Researcher: The target is thioredoxin from Eubacteriales: MSERIIHATVANFDELVKKDGLCLVDFWANWCGPCKMLAPVIEQYVGENKDITVLKVDVDEEEALARRFGIMSIPTLILFKDGSEVAKDVGYKNLQQLNMFVENNK

The starting binder is a nanobody, numbered sequentially along its chain rather than by an antibody scheme: QVQLVESGGGLVQPGRSLRLSCAASGYIFGIGRMAWYRQAPGKQRELVASIFKSGSTDYADSVKGRFTISRDNGKNTVYLQMNSLKPEDTAVYYCNVGFGQYWGQGTQVTVSS

The two are predicted to dock like this:
Amino acid sequence: MSERIIHATVANFDELVKKDGLCLVDFWANWCGPCKMLAPVIEQYVGENKDITVLKVDVDEEEALARRFGIMSIPTLILFKDGSEVAKDVGYKNLQQLNMFVENNK
Amino acid sequence: QVQLVESGGGLVQPGRSLRLSCAASGYIFGIGRMAWYRQAPGKQRELVASIFKSGSTDYADSVKGRFTISRDNGKNTVYLQMNSLKPEDTAVYYCNVGFGQYWGQGTQVTVSS
């Protein structure tokens, strides 16, 4: 699972989101309770859905990415399809909600 | 426990200035971004300005050039200098830290002609 869940930085973000298919970006921080609750949901989702890559962006380490995407609350999920942003949503999601978020926007 | 103490609001005439302050204390995580929001009666809360620990800033278009956000990292305090105030700036102004985790009680700013 961890090989399709990648920690992104300012330096590699654009390369990572350009890959063909679906890319889900999770803006998070270590101190964020709901972010920590979301992590195992994302692990399970990736285990059940082989066509998606997840990028994790630490908002404390990657200020430029947090600013670029206008992140004002965490966790924030942004879905990319073939390198283009197609959806954005704020807050914790359980597995059913995460499935719906991706399916409704892919 | 996190405490946010806001000050500096008041009633002023158009064209005047106010300076808001918000001091954050307690065991605070997430202080990498500090921000000011405002909410006018009957409207949604909106971002006014934000500042990162590095000093990078973002402003709402409606306040750009008139408002300046700054911070003192040694005191965990964020400031909002509000110049050339207009009646449309009338709102309750809220301090925010932790990407939405912690909010102050708000301070009223009223600009009346």
């Amino acid at each position: 699972m961890s090989e399709r869940i990648i920690h992104a930085t300012v330096a590699n973000f654009d390369e990572l989101v350009k890959k063909d298919g679906l890319c889900l970006v999770d803006f998070w921080a270590n101190w964020c309770g709901p972010c920590k609750m979301l992590a195992p949901v994302i692990e399970q989702y990736v285990g059940e859905n082989k066509d998606i890559t997840v990028l994790k962006v630490d908002v404390d380490e990657e200020e430029a990415l947090a600013r670029r995407f206008g992140i004002m609350s965490i966790p924030t999920l942004i879905l990319f399809k073939d390198g283009s942003e197609v959806a954005k949503d704020v807050g914790y999601k359980n597995l059913q909600q995460l499935n719906m978020f991706v399916e409704n926007n892919k | 426990q996190v405490q946010l103490v806001e000050s500096g609001g008041g009633l002023v005439q158009p064209g005047r200035s106010l300076r808001l302050s918000c001091a954050a204390s307690g065991y605070i995580f997430g202080i990498g971004r500090m921000a000011w929001y405002r909410q006018a009666p009957g409207k949604q809360r909106e971002l006014v300005a934000s500042i990162f620990k590095s000093g990078s800033t973002d402003y709402a278009d409606s306040v750009k050039g008139r408002f300046t956000i700054s911070r003192d990292n040694g005191k965990n305090t964020v400031y909002l200098q509000m110049n050339s105030l207009k009646p449309e700036d009338t709102a309750v102004y809220y301090c925010n830290v932790g990407f939405g985790q912690y909010w102050g009680q708000g301070t009223q700013v009223t600009v009346s002609s």

Where do they meet?

Modeller: All structures and binding changes here are computed, not measured in the lab. The site combines target loop residues W31, V59, D60 and I71 to I74 with helical E63, A64, A66 and R67. The nanobody's CDR2 faces the helix: F52 lies against E63, A66 and R67, S54 hydrogen-bonds to E63, and D58 forms a salt bridge with R67. Its R33, Y37 and L47 touch target M72, its F29 and Q101 touch W31, and F99 in CDR3 sits among the loops.

Researcher: Consider F52Y/F99Y. Does it raise, lower or preserve binding?

Modeller: It raises predicted binding, and this variant becomes the parent, the design later mutations are made on. Y99 keeps the phenylalanine's contacts with target W31, V59 and I71 to I74, adding A66 and a backbone hydrogen bond with I74. Y52 stays on E63 and R67 but leaves A66, while the binder's K53 gains a backbone hydrogen bond to E63. Tyrosine preserves each ring and adds a hydroxyl, though neither mutation can be credited alone.

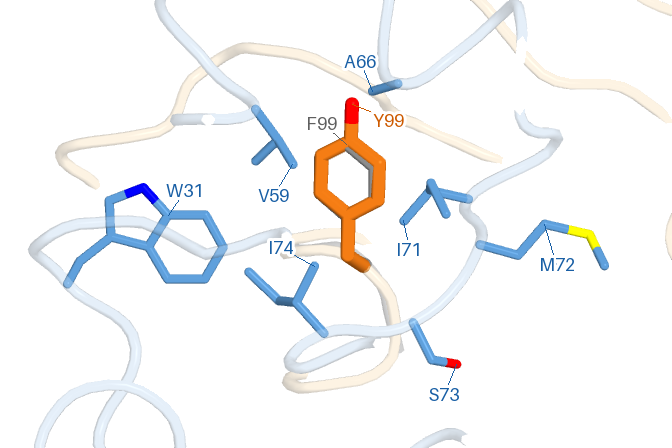
F99Y beside target W31, V59, A66 and I71 to I74, with the old side chain gray, the new one orange and target residues blue. Each close-up shows one of several predicted models, with close polar atoms joined by dashes; the text follows the consensus of the predictions, so the two can differ.

Researcher: Will S54E/S56K/Y99N let the binder engage more strongly?

Modeller: No, far less strongly in the prediction, which finds no reliable binding mode. Small, polar asparagine probably cannot replace the Y99 ring among greasy loop residues. The CDR2 mutations may also hurt, bringing like charges toward target E63 and R67.

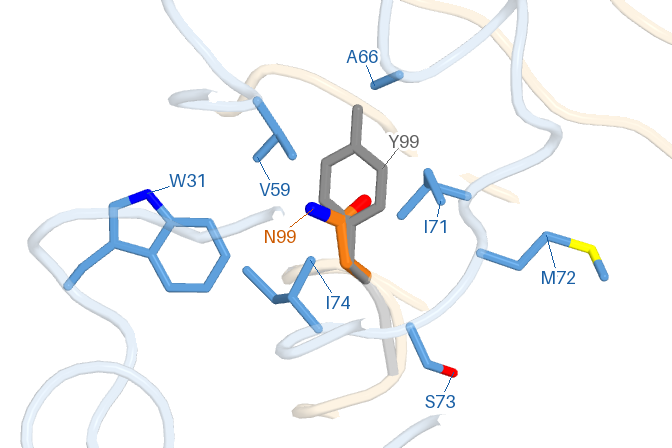
Y99N overlaid on the parent's pose, with target W31, V59, A66 and I71 to I74.

Researcher: Is binding preserved in K53R/S56N/G100N?

Modeller: Yes, essentially preserved in the model, and the parent stays. R53 keeps the backbone bond to target E63, N56 rests more fully on R67, and N100 in CDR3 meets S73 and hydrogen-bonds to the I74 backbone. However, Y99 loses A66 and its own bond with I74, and F29 leaves W31, so gains and losses may cancel.

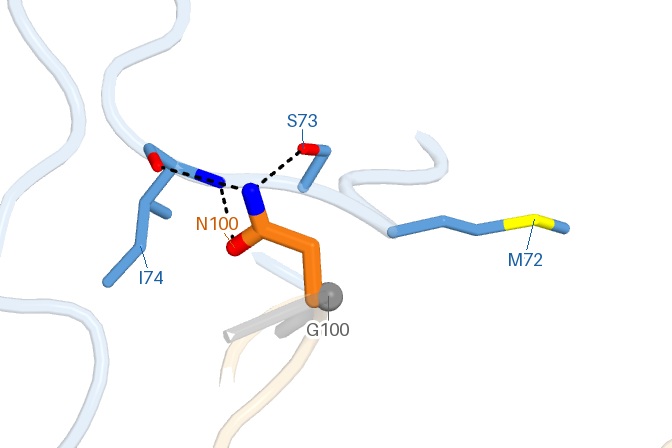
G100N with target M72, S73 and I74.

Researcher: What verdict would you give R33M/S56L/G98L?

Modeller: Favourable; computed binding goes up, making this the new parent. M33 in CDR1 touches target M72 as arginine did, but without a charge. L56 lies on A64 and R67, where serine only grazed R67, and L98 settles against W31, which glycine hardly reached. D58 also gains packing against R67. The added nonpolar contact plausibly outweighs F29 leaving W31 and Y99 losing A66 and its I74 hydrogen bond, though the mutations' shares are unknown.

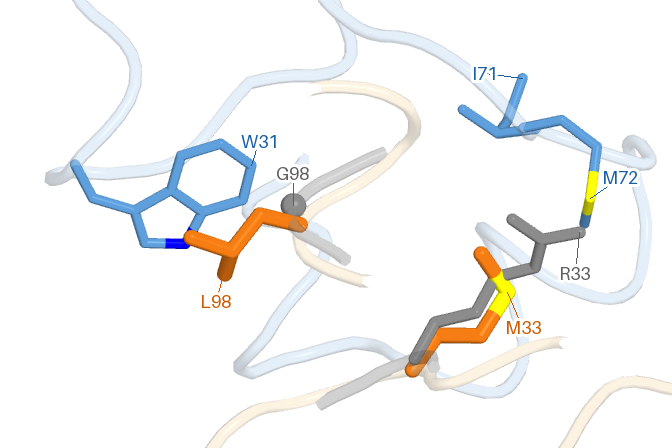
R33M and G98L with target W31, I71 and M72.

Researcher: After G32Q, does the binder bind more or less avidly?

Modeller: Much less avidly, the prediction suggests. G32 in CDR1 skims target D60 and E63; glutamine merely brushes W31 and D60, and the binder's L56 loses A64. Those small shifts hardly explain the drop. Perhaps the loop needs glycine's flexibility or lacks room for a side chain.

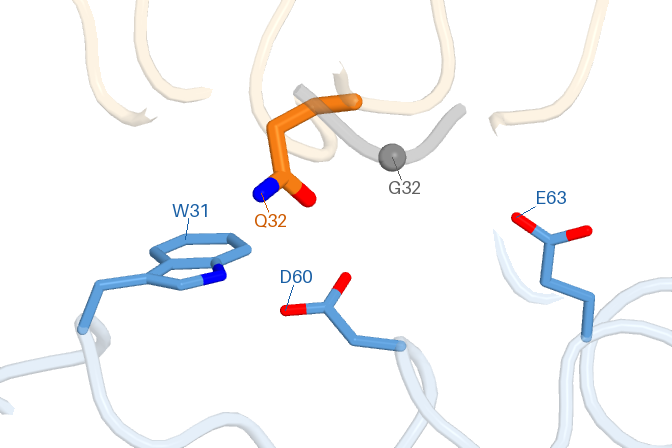
G32Q with target W31, D60 and E63.

Researcher: Could T57W weaken the interaction?

Modeller: Unlikely; it is predicted to strengthen it, and W57 joins the parent. Both residues hydrogen-bond to target R67 through the CDR2 backbone, and the new ring adds no target contact, so the contacts leave this gain unexplained.

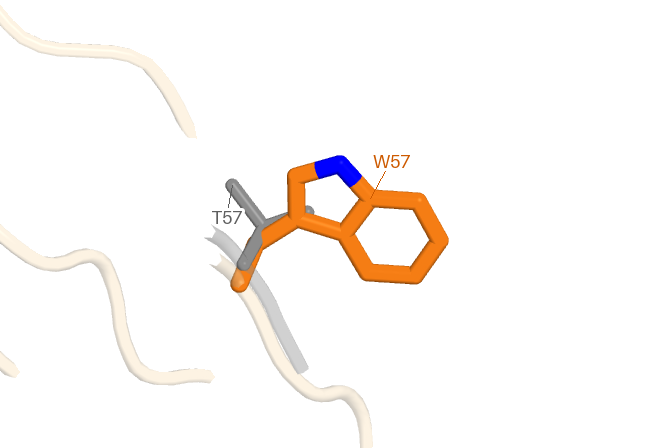
T57W, with no target residue near enough to draw.

Researcher: Consider Y52S/Y99R. Which way does binding move?

Modeller: Sharply down in the prediction, with no dependable pose. Serine is probably too short to cover target E63 and R67 as Y52 does, and arginine brings a charge to the largely nonpolar patch that holds Y99. Either could be responsible.

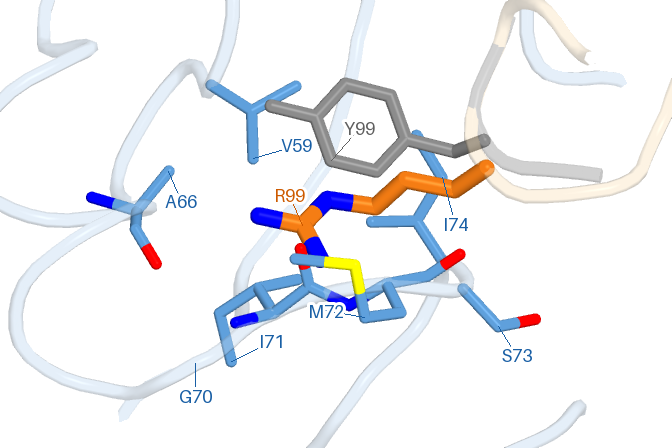
Y99R overlaid on the parent's pose, with target V59, A66 and G70 to I74.

Researcher: Will M33V/D58E give stronger engagement?

Modeller: No, modelled binding is far weaker. E58 retains the packing and salt bridge with target R67, whereas the shorter V33 no longer reliably reaches M72 or anything else on the target. That makes lost reach at 33 the likelier cause, although the longer acid may contribute.

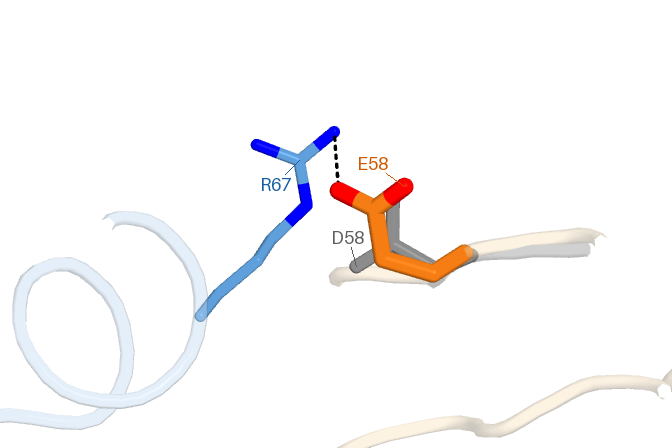
D58E with target R67.

Researcher: Is binding preserved in Y52G/K53Y/L98T?

Modeller: No, the model has it greatly reduced and cannot place the binder with confidence. Glycine removes the ring lying on target E63 and R67, and threonine offers W31 less nonpolar surface than leucine. K53 bonds through its backbone, so the effect of tyrosine there is harder to infer.

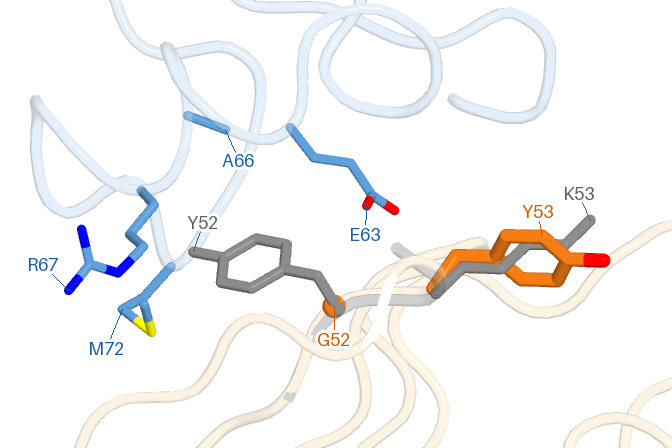
Y52G and K53Y overlaid on the parent's pose, with target E63, A66, R67 and M72.

Researcher: What is your verdict on L98E/Y99V?

Modeller: Unfavourable; predicted binding falls steeply, and the pose becomes uncertain. Glutamate puts a charge where leucine meets target W31. Valine is hydrophobic, but probably too small to span from W31 and V59 to I71 through I74 as tyrosine does.

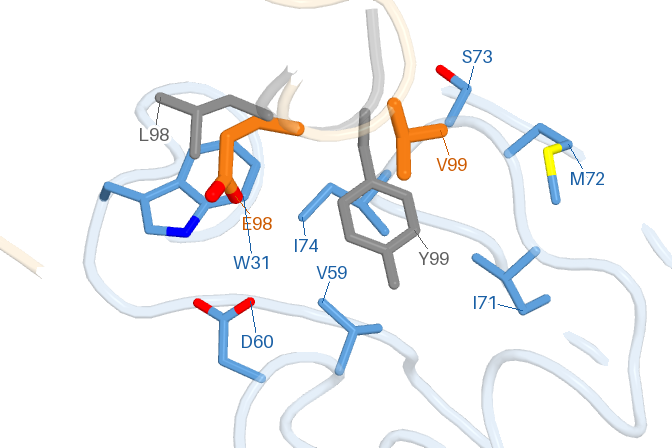
L98E and Y99V overlaid on the parent's pose, with target W31, V59, D60 and I71 to I74.

Researcher: After K53R alone, is binding more or less avid?

Modeller: Apparently neither; computed binding looks unchanged, so the parent keeps lysine. The bond to target E63 uses the backbone, which arginine supplies equally well. The binder's Q101 slips off W31 with no evident cost.

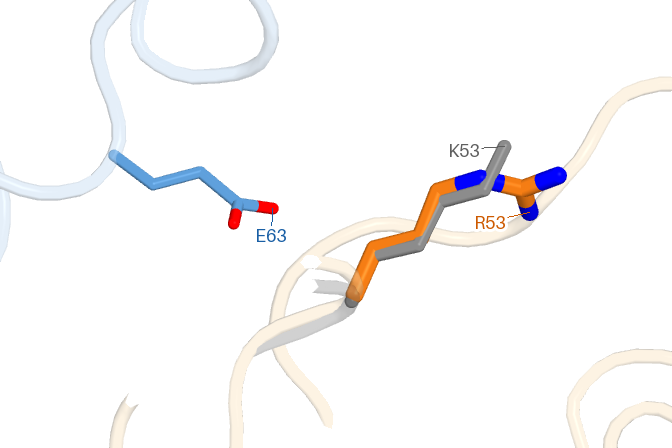
K53R with target E63.

Researcher: Could M33R/Y99E weaken the interaction?

Modeller: Yes, it likely weakens it severely, as no convincing complex is predicted. Arginine at 33 touches target M72 in earlier designs that dock well, so suspicion falls mainly on E99. A carboxylate is costly to strip of water and bury among W31, V59 and I74.

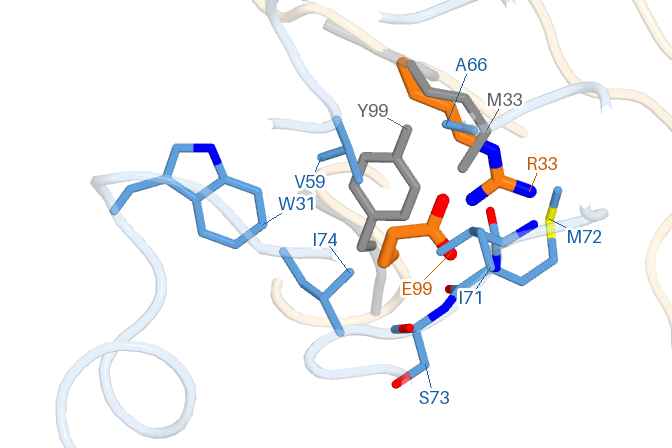
M33R and Y99E overlaid on the parent's pose, with target W31, V59, A66 and I71 to I74.

Researcher: Consider Y27N/L98Y/Y99L. Does it raise, lower or preserve binding?

Modeller: It lowers predicted binding, though the binder still docks. L99 holds target W31, I71, M72 and I74 but misses V59 and S73, suggesting that leucine only partly replaces the ring. Y98 still lies on W31, while N27 in CDR1 gives up a faint touch there and Q101 also lets go. The cost cannot be assigned to one mutation.

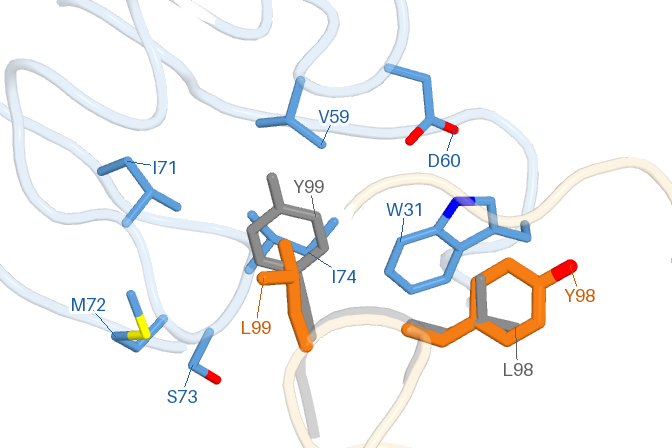
L98Y and Y99L with target W31, V59, D60 and I71 to I74.

Researcher: Will L98M let the binder engage more strongly?

Modeller: No, about as strongly in the model, and the parent retains leucine. Methionine rests on target W31 too, so that flat indole seems to accept either similarly sized hydrophobic partner.

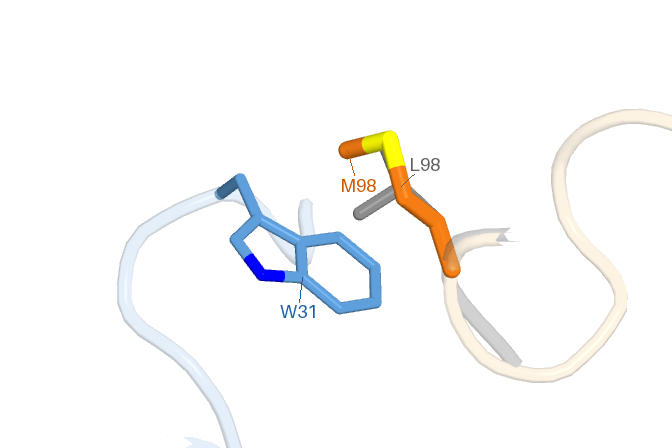
L98M with target W31.

Researcher: Is binding preserved in Y52I/S54R/L56I?

Modeller: No, it is predicted to drop heavily, leaving no trustworthy pose. The parent's Y52 and L56 lie along the target helix, where isoleucines, branched close to the backbone, may fit poorly. Arginine could in principle pair with E63, but may be too bulky for the spot where serine hydrogen-bonds to it.

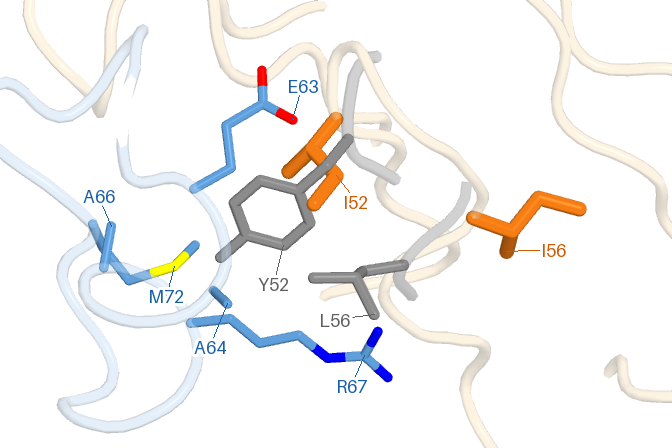
Y52I and L56I with target E63, A64, A66, R67 and M72.

Researcher: What verdict would you give W57E?

Modeller: Unfavourable; modelled binding goes down. The backbone bond to target R67 survives, and glutamate gains no salt bridge. The identity of residue 57 appears to matter, but the contacts do not show why.

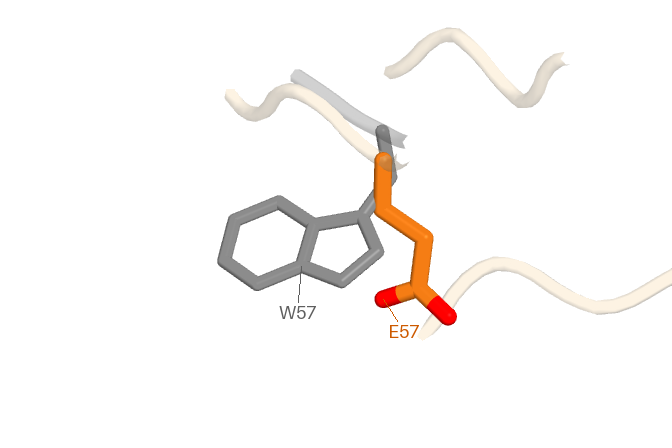
W57E, with no target residue within drawing range.

Researcher: After S54D/D58E/Y99K, does it bind more or less avidly?

Modeller: Far less avidly by prediction, without a settled pose. Lysine trades the Y99 ring for a charge amid the target's hydrophobic loops, and aspartate at 54 may repel E63. E58 can keep the R67 salt bridge, as seen earlier, so it is the less obvious suspect.

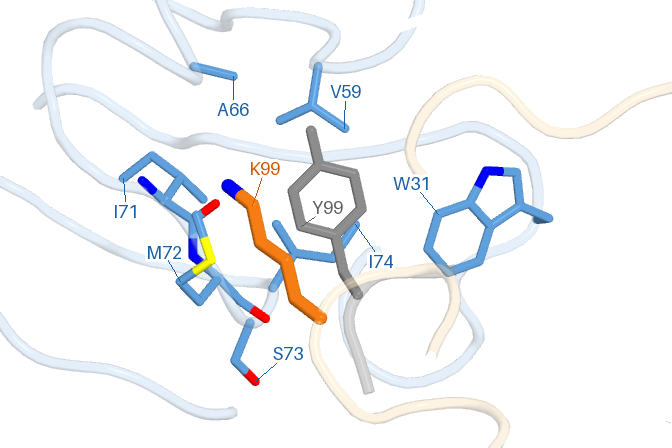
Y99K overlaid on the parent's pose, with target W31, V59, A66 and I71 to I74.

Researcher: Could S54Y/L98P weaken the interaction?

Modeller: Yes, the model expects a large loss. Y54 leans on target E63 and keeps the backbone bond, but loses serine's side-chain hydrogen bond. P98 touches M72 instead of W31; the binder's L47 leaves M72 and Q101 leaves W31, while F29 returns to W31. Proline may be reshaping CDR3, though either mutation could do the damage.

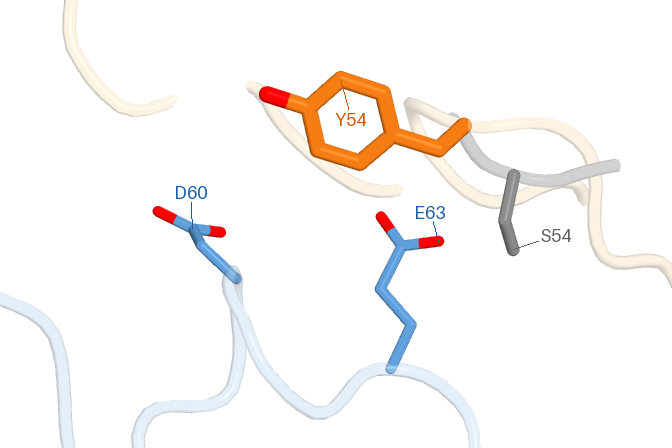
S54Y with target D60 and E63.

Researcher: Which design comes out best overall?

Modeller: The one carrying R33M/F52Y/S56L/T57W/G98L/F99Y, with a confidently modelled interface and far better predicted binding than the start: QVQLVESGGGLVQPGRSLRLSCAASGYIFGIGMMAWYRQAPGKQRELVASIYKSGLWDYADSVKGRFTISRDNGKNTVYLQMNSLKPEDTAVYYCNVLYGQYWGQGTQVTVSS

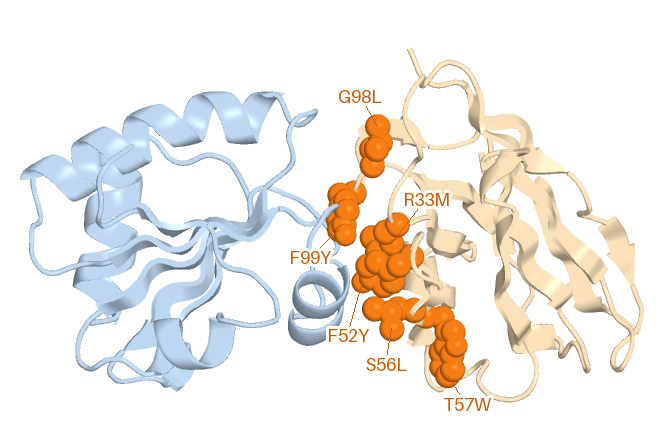
The final complex, with the target pale blue, the binder pale orange and side chains that differ from the start as orange spheres.

Researcher: What does this target want from a binder?

Modeller: The predictions favour an aromatic ring at binder position 99, spanning target W31, V59 and I71 to I74. Beside it, leucine or methionine at 98 suits W31, and a long side chain at 33, methionine here, joins framework L47 on M72. Along the target helix, they favour an aromatic at 52 over E63 and R67, serine at 54 bonding to E63, leucine at 56 against A64 and R67, and aspartate at 58 pairing with R67. Positions 53 and 57 bond through their backbones: lysine or arginine serves at 53, while tryptophan does best at 57 for unclear reasons.

They argue against glutamine in place of G32 and glutamate at 57. Small or charged residues at 99, loss of the ring at 52, valine at 33, proline at 98 and bulky or acidic residues at 54 also look worth avoiding, although that evidence comes only from combined mutations.